Designing a minibinder against hydroxymyristoyl-ACP dehydratase

A protein surface that mixes hydrocarbon, charge and exposed backbone poses a problem of balance: a partner gains by covering nonpolar groups, but pays for each polar group it strips of water and leaves unpaired. The site considered here, on hydroxymyristoyl-ACP dehydratase from a Myxococcales bacterium, is such a surface, with valine, leucine and aromatic side chains near an arginine-rich strand and loop.

Target sequence: MSAPLRRDFPTGAPRRERDDDRERVTVAVEVPADMLYFSGHFPGYPILPGVAQLVPLVVGQIRGAWADLERPRRLSRLKFRQPIFPGAQLELQLERRGDAARVQFRLLRDGRTCSEGAVDYTPAAA

Starting 86-residue minibinder: GNLYLRLYSENPDDDNEANDILVLDIATDNVTLRLVVKGRKKFFYKQEKGGKRQKLTLDEFIAEIRKVMSGQPQAVIEDYVEFVRI

Predicted starting complex, target first:
Amino acid sequence: MSAPLRRDFPTGAPRRERDDDRERVTVAVEVPADMLYFSGHFPGYPILPGVAQLVPLVVGQIRGAWADLERPRRLSRLKFRQPIFPGAQLELQLERRGDAARVQFRLLRDGRTCSEGAVDYTPAAA
Amino acid sequence: GNLYLRLYSENPDDDNEANDILVLDIATDNVTLRLVVKGRKKFFYKQEKGGKRQKLTLDEFIAEIRKVMSGQPQAVIEDYVEFVRI
């Protein structure tokens, strides 16, 4: 039995684009077959769990992109459109308007959306 | 027994944020833990096979997650705990 299993998603360097009040961050993401998240989920049909997409990947990448966004408080309009399998090559798109306390995300495979939604944060003190 | 982990939206075609209902199921053959998120409200449930649905507090729900998921890698368990705390 091989150990340890991989915990972190391999990612490329973030690409940042800024246009007026909109900031967009794009990250290449790999999903190796030996990630912890496939252990027992599901035998014979391994799928990347939605919680793994949201917590270590989406929230993790938002923390790296915007240091002022510390504590996520709400997830909204979550759509899980396609399963993500071991070996997948993905693109994570994050979008934030100005200093808003909300980040929209989309996780794509071959230009097709696998999952999307929004993460709300505690607003900075005024 | 088998561990079933599913996160889904009950009303996926409804774009109105006020009607947004998110469900997390963590289940084995003998017990189901269910988080329901309706807007800003969270509801935590446990149901044992053949039993009635019990409402739990957040802390009780997290304790049950650790029991039900005890065979999973610790880092995975903690990701689920972190998700529930959002």

None of these binders was made or assayed; all structures and effects on binding are predictions. Each candidate is built from and compared with the baseline, the best design so far. Target residues are always labelled as such, and all others belong to the binder.

1. Leu7Arg/Asp15Glu/Leu22Phe/Glu82Met is predicted to leave the stability of the complex about the same. Leu7, on the first strand, rests against target Gly50 and Phe80. Arginine instead reaches the backbone of target Leu78, gaining a hydrogen bond but approaching the like charge of target Lys79, so gains and losses may cancel. Phe22 and Met82 keep their predecessors' partners, target Leu78 and Val55, and residue 15 stays peripheral. The starting design remains the baseline.

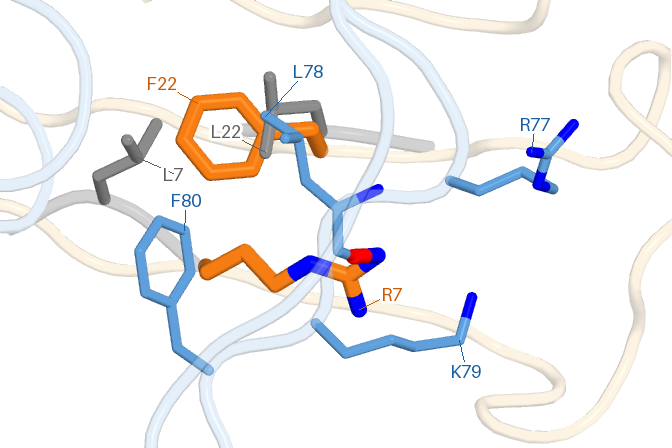
Leu7Arg and Leu22Phe near target Arg77, Leu78, Lys79 and Phe80, with old side chains gray, new ones orange and target residues blue. In every panel, a dashed line is a polar contact in that particular model; the text counts only contacts that most of the models share.

2. Tyr4Arg/Leu5Gly/Glu17Ser/Leu22Glu is expected to be a weaker binder and is discarded. Arg4 finds target Phe42, but Ser17 cannot replace the salt bridges from Glu17 to target Arg74 and Arg102. Glu22 also sets a carboxylate against nonpolar target Leu78, and glycine may loosen the first strand. Any of these could contribute.

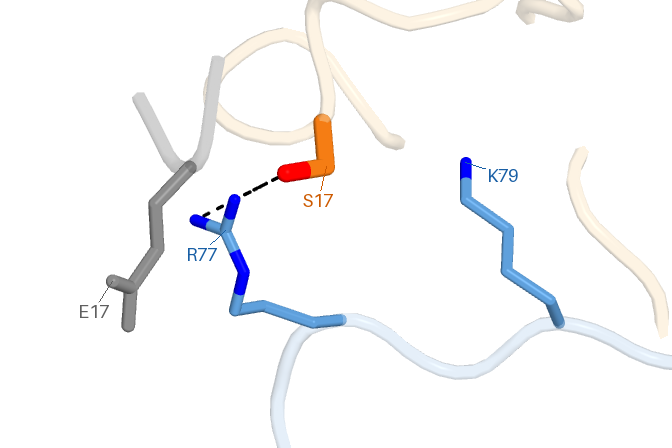
Glu17Ser with target Arg77 and Lys79.

3. Tyr4Trp/Ile86Asp is predicted to destabilize the complex severely and is rejected. In the baseline, Tyr4 has no persistent partner, while the terminal Ile86 lies along target Pro72, Arg73, Arg74 and Leu75. Aspartate would offer little nonpolar surface there, but this candidate cannot be placed reliably on the target, so neither change can be singled out.

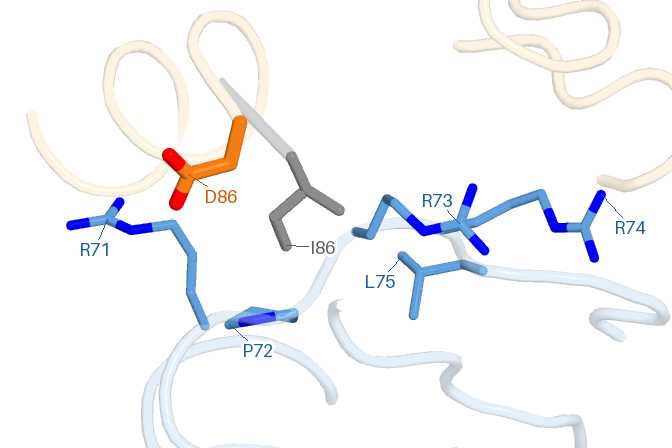
Ile86Asp with the target segment from Arg71 to Leu75.

4. Ala18Glu/Asp79Thr is predicted to stabilize the complex and becomes the baseline. Asp79, on the second helix, hydrogen-bonds to target Tyr37 but holds its charge against target Val55 and Pro56. Threonine gives up the bond and fits against all three, and a neutral side chain plausibly costs less to bury there. Leu7 also gains contact with target Val51, and Ala75 with target Leu36. Glu18 has no lasting contact, though its charge could contribute near this basic surface.

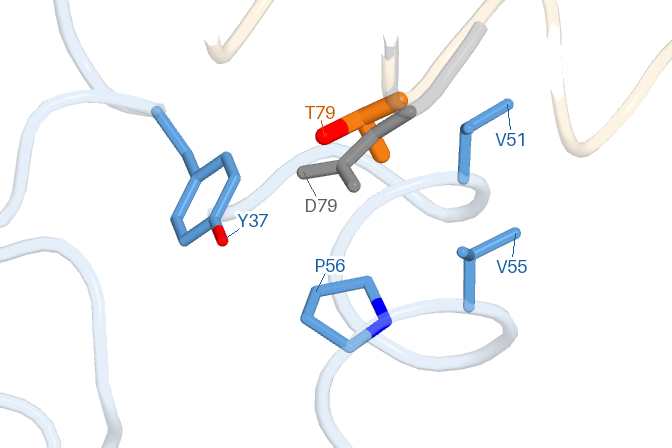
Asp79Thr among target Tyr37, Val51, Val55 and Pro56.

5. Pro12Tyr makes no appreciable difference to predicted binding and is not kept. The loop proline touches target Lys79, whereas tyrosine finds no regular partner. A new salt bridge from Asp14 to that lysine, and contact between Tyr4 and target Phe42, may compensate.

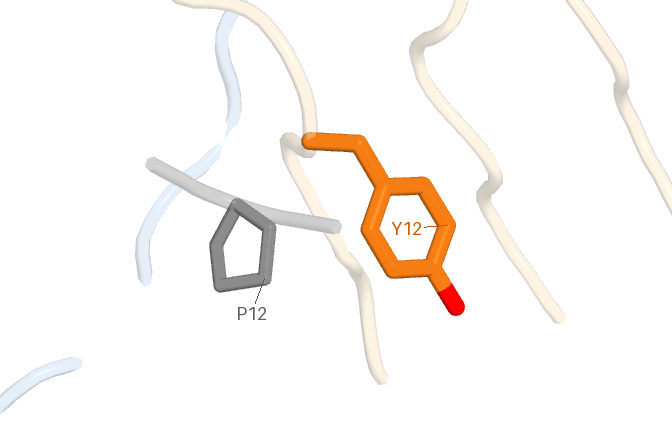
Pro12Tyr, with no target residue near enough to be drawn.

6. Asp14Tyr/Glu17Ser/Arg40Tyr/Pro73Ser is expected to bind more weakly, so the baseline stands. Tyr40 lies against target Arg73 and Arg74 without the repulsion that Arg40 brings. However, the Glu17 salt bridges disappear, as do the backbone hydrogen bond from residue 14 to target Arg77 and the contact of Pro73 with target Ser39. Together these losses seem to outweigh any relief.

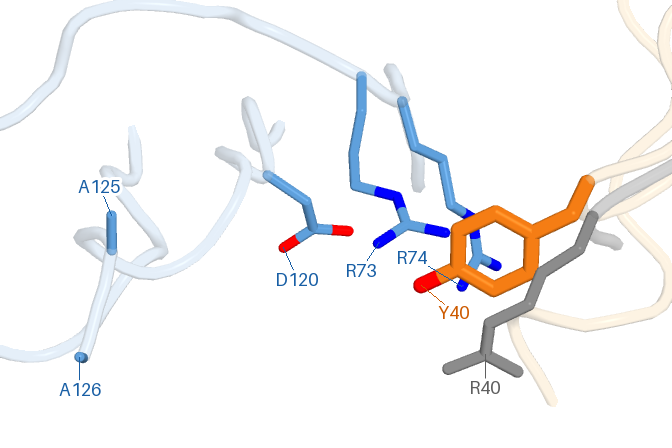
Arg40Tyr near target Arg73, Arg74 and Asp120.

7. Ser9Ala gives what is expected to be a stronger binder, and it is carried forward. Serine, on the first strand, only grazes target Leu78; alanine settles against both target Leu78 and Phe80. Removing a hydroxyl probably suits these nonpolar neighbors. Some of the benefit may be indirect, since Asn11 now meets target Arg77 and Glu17 hydrogen-bonds to target Ser76.

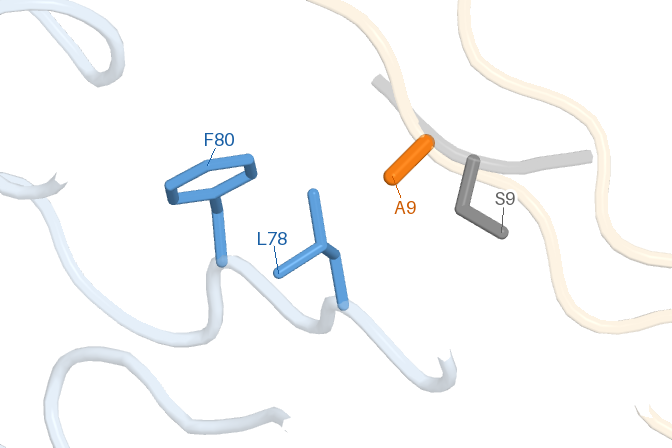
Ser9Ala beside target Leu78 and Phe80.

8. Asp20Asn/Leu22Asn/Gln72Arg/Phe83Asn is predicted to destabilize the complex greatly and is dropped. Phe83, on the second helix, covers target Val51, Leu54, Val55 and Leu75, but asparagine reaches only the valines. Asn20 retains a hydrogen bond to the backbone of target Arg77 while forfeiting the salt bridge. Asn22, Arg72 and Asn83 all gain hydrogen bonds to the target backbone, which apparently cannot repay the lost charge pairing and nonpolar burial.

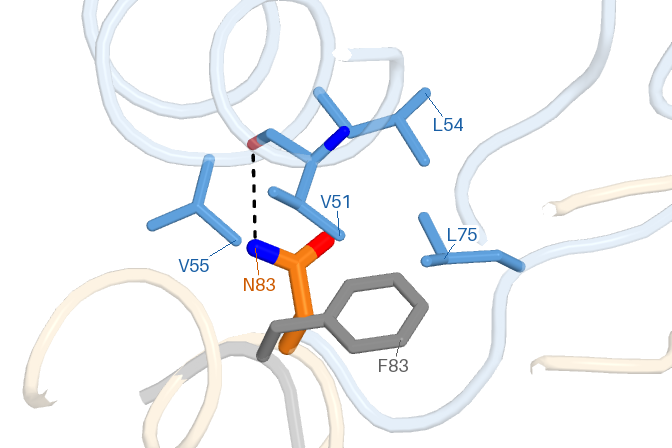
Phe83Asn with target Val51, Leu54, Val55 and Leu75.

9. Arg6Gly/Asp25Ile/Gln72Met/Phe83Leu is predicted to stabilize the complex, and all four changes enter the baseline. Leu83 no longer reaches target Leu75 but, unlike asparagine, keeps hydrocarbon against target Val51, Leu54 and Val55. Met72 rests on target Ser39, which glutamine merely brushed, and Leu7 and Thr79 close in on target Val51. Residues 6 and 25 make no sustained contact with the target, though they could act through the fold. The credit cannot be apportioned.

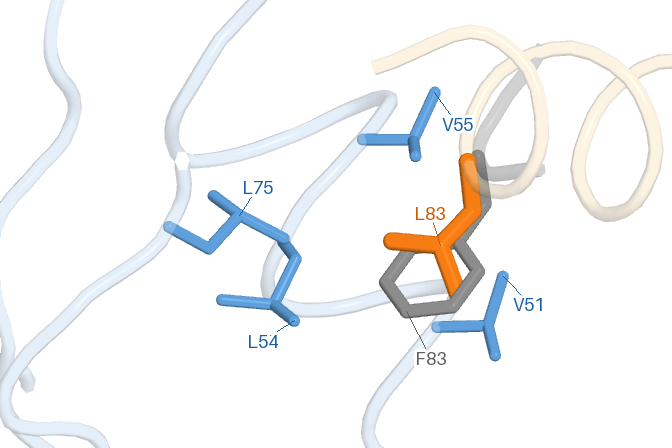
Phe83Leu with target Val51, Leu54, Val55 and Leu75.

10. With Glu18Gln, predicted stability is essentially unchanged, and the baseline keeps glutamate. Glu18 only skims target Arg74, and glutamine has no consistent contact, so the charge at this loop position appears dispensable.

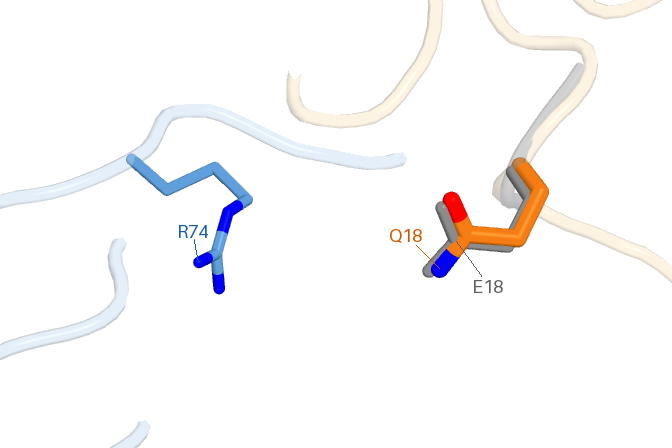
Glu18Gln near target Arg74.

11. Ala9Leu/Glu17Gln is expected to be a weaker binder and is set aside. Glutamine has nearly the shape of glutamate and still touches target Arg77, but forms no salt bridges to target Arg74 and Arg102. Leu9 loses target Phe80 despite its greater size, and Asp20 loses its hydrogen bond to the backbone of target Arg77. Lost charge, crowding at position 9, or both could be responsible.

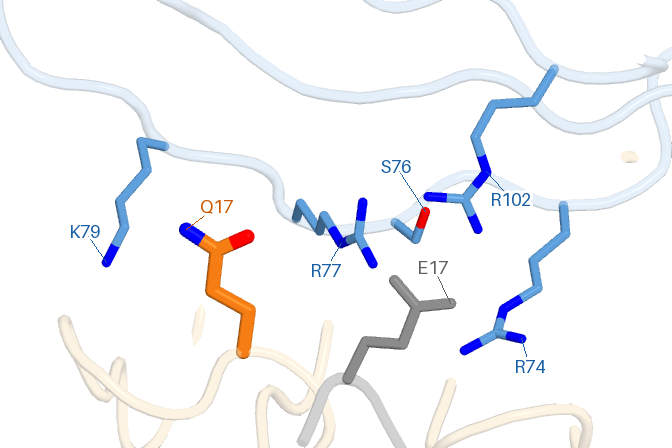
Glu17Gln among target Arg74, Ser76, Arg77, Lys79 and Arg102.

12. Ala9Ser, a reversion, is expected to bind about as well as the baseline, which retains alanine. Serine gives up target Phe80 but now sits against target Leu78 and hydrogen-bonds to its backbone. The serine replaced in candidate 7 lacked that bond, which may explain why the same exchange matters in one background and little in another.

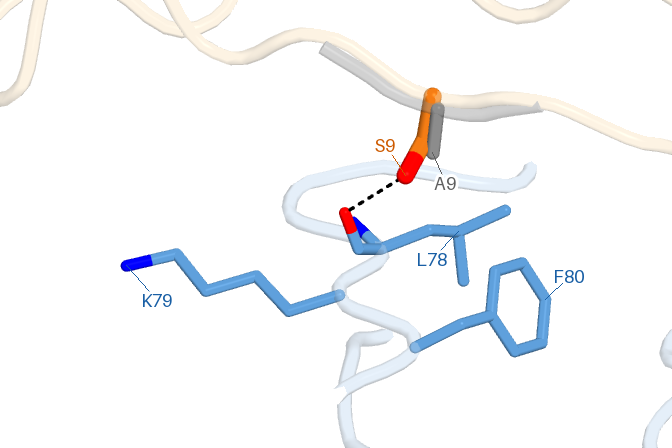
Ala9Ser beside target Leu78, Lys79 and Phe80.

13. For Asp20Ile/Tyr80Gln, the prediction is a far weaker binder, and neither change is kept. Isoleucine still touches target Arg77 but can make neither the salt bridge nor the hydrogen bond of aspartate. Gln80 scarcely reaches target Val51, which tyrosine covered. Leu7 and Ala9 lose nonpolar contacts too, suggesting a wider disturbance that new salt bridges from Asp13 to target Lys79 and Arg81 do not offset.

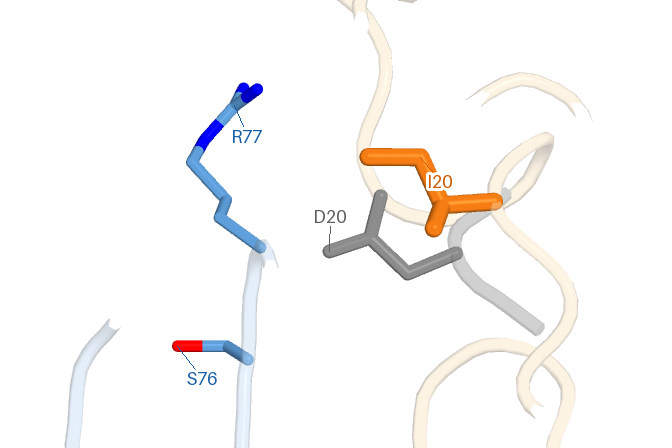
Asp20Ile with target Ser76 and Arg77.

14. Asp13Ala/Asp14His is predicted neither to stabilize nor to destabilize the complex, leaving the baseline in place. Both loop positions make backbone hydrogen bonds to target Arg77 before and after, which probably explains why their carboxylates can be spared.

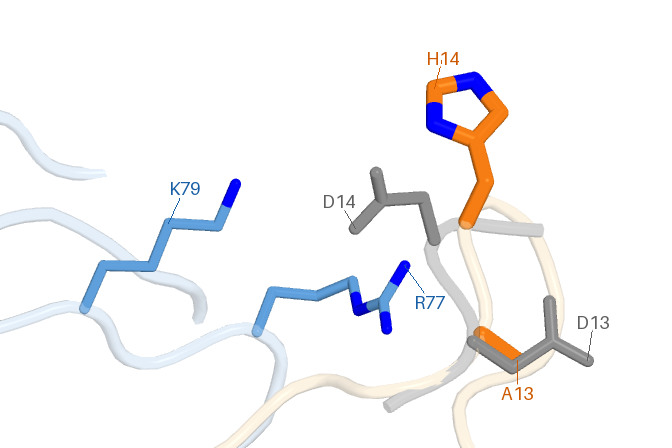
Asp13Ala and Asp14His near target Arg77 and Lys79.

15. Leu3Ile/Leu5Phe has little predicted effect and is not adopted. Residue 3 remains at the fringe, by target Gly40. Leu5 makes a backbone hydrogen bond to target His41, whereas Phe5 leans against that histidine, apparently an even trade.

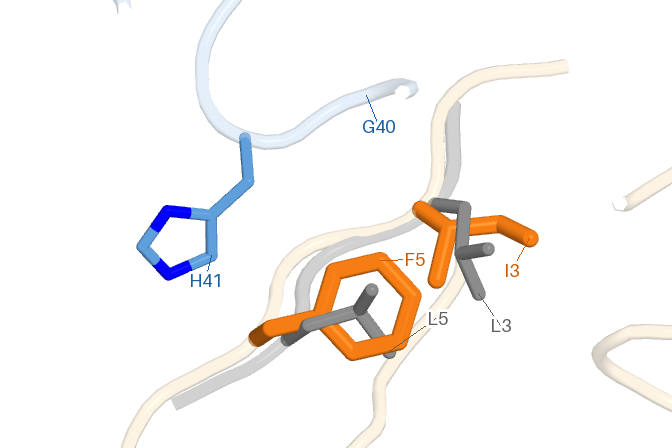
Leu3Ile and Leu5Phe near target Gly40 and His41.

16. Asp20Trp/Gly39Glu is predicted to destabilize the complex and is rejected. Tryptophan spreads over target Arg77 and Lys79, but the salt bridge and hydrogen bond from Asp20 to that arginine are gone. Residue 39 loses only a glancing contact with target Arg74, making position 20 the likelier cause.

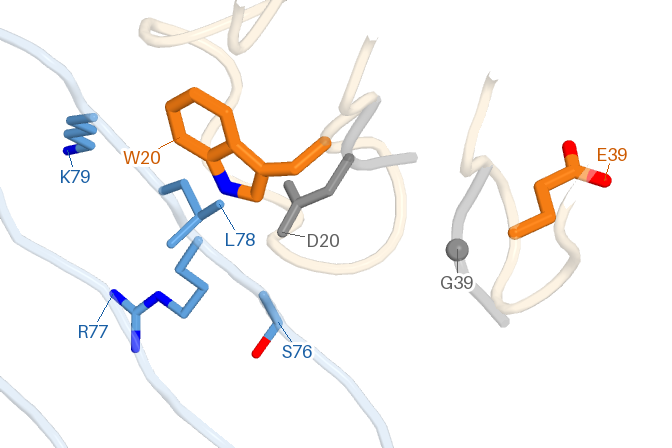
Asp20Trp and Gly39Glu with target Ser76, Arg77, Leu78 and Lys79.

17. Gly39Glu alone leaves expected binding about where it was, and glycine is retained. The glutamate finds no stable partner on the target. Because this change is tolerated by itself, the loss in candidate 16 points to Asp20Trp: a broad ring seems a poor substitute for a well-placed carboxylate.

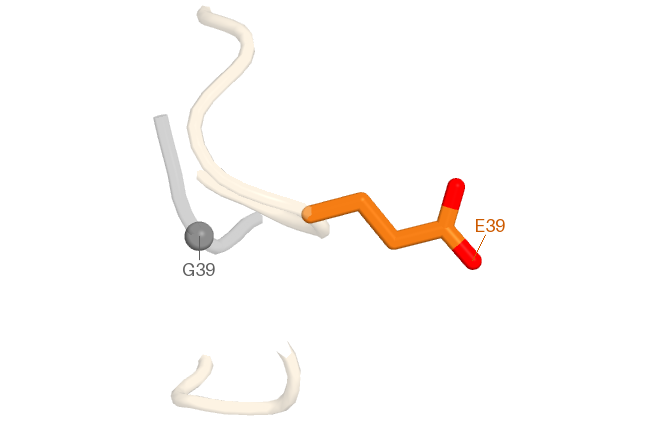
Gly39Glu, with no target residue within drawing range.

18. Arg40Ser is expected to be neither a stronger nor a weaker binder, so the baseline holds. Arg40 lies against target Arg74 despite their like charges. Serine removes the repulsion along with most of the contact, and the two effects may cancel.

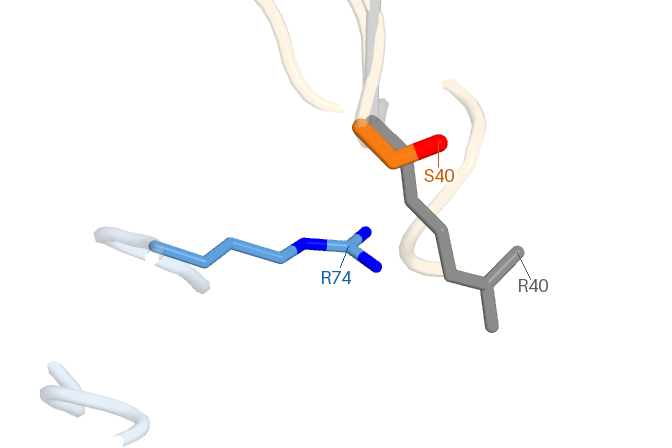
Arg40Ser beside target Arg74.

The best design overall is candidate 9, which carries Arg6Gly/Ser9Ala/Ala18Glu/Asp25Ile/Gln72Met/Asp79Thr/Phe83Leu relative to the start. It is expected to be a much stronger binder than the starting design, and its interface is modelled with confidence.

Final sequence: GNLYLGLYAENPDDDNEENDILVLIIATDNVTLRLVVKGRKKFFYKQEKGGKRQKLTLDEFIAEIRKVMSGMPQAVIETYVELVRI

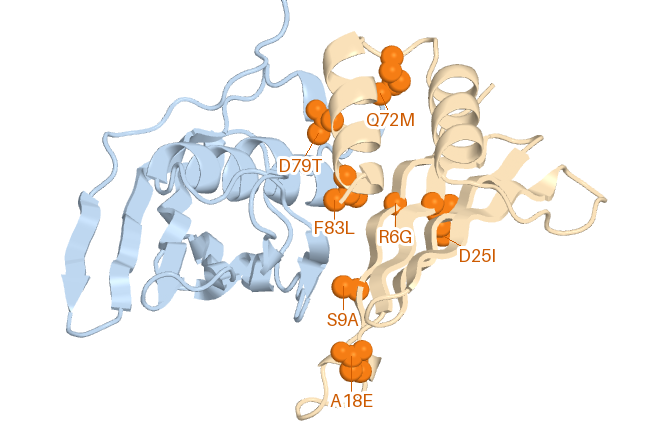
The whole final complex, with the target pale blue, the binder pale orange and side chains that differ from the start as orange spheres.

The predictions favor a binder that covers target Tyr37, Val51, Leu54, Val55 and Pro56 with a largely uncharged helical face. Val76, Thr79, Tyr80 and Leu83 provide it, and Ile86 extends the contact to target Leu75. Every candidate with a polar replacement at position 80, 83 or 86 is predicted to bind far more weakly, though each carries other changes too. On the strands, Leu7, Ala9 and Leu22 cover target Leu78 and Phe80, with a small side chain the safer choice at position 9.

Toward the target's arginines, the predictions favor carboxylates at particular places: Glu17 for target Arg74 and Arg102, and Asp20 for the side chain and backbone of target Arg77. All candidates lacking either acid lose predicted stability, whereas charge at positions 13, 14, 18, 39 and 40 seems to matter little. The changes to avoid are those that trade the paired acids for neutral or bulky side chains, or that put polar groups where the binder now buries hydrocarbon.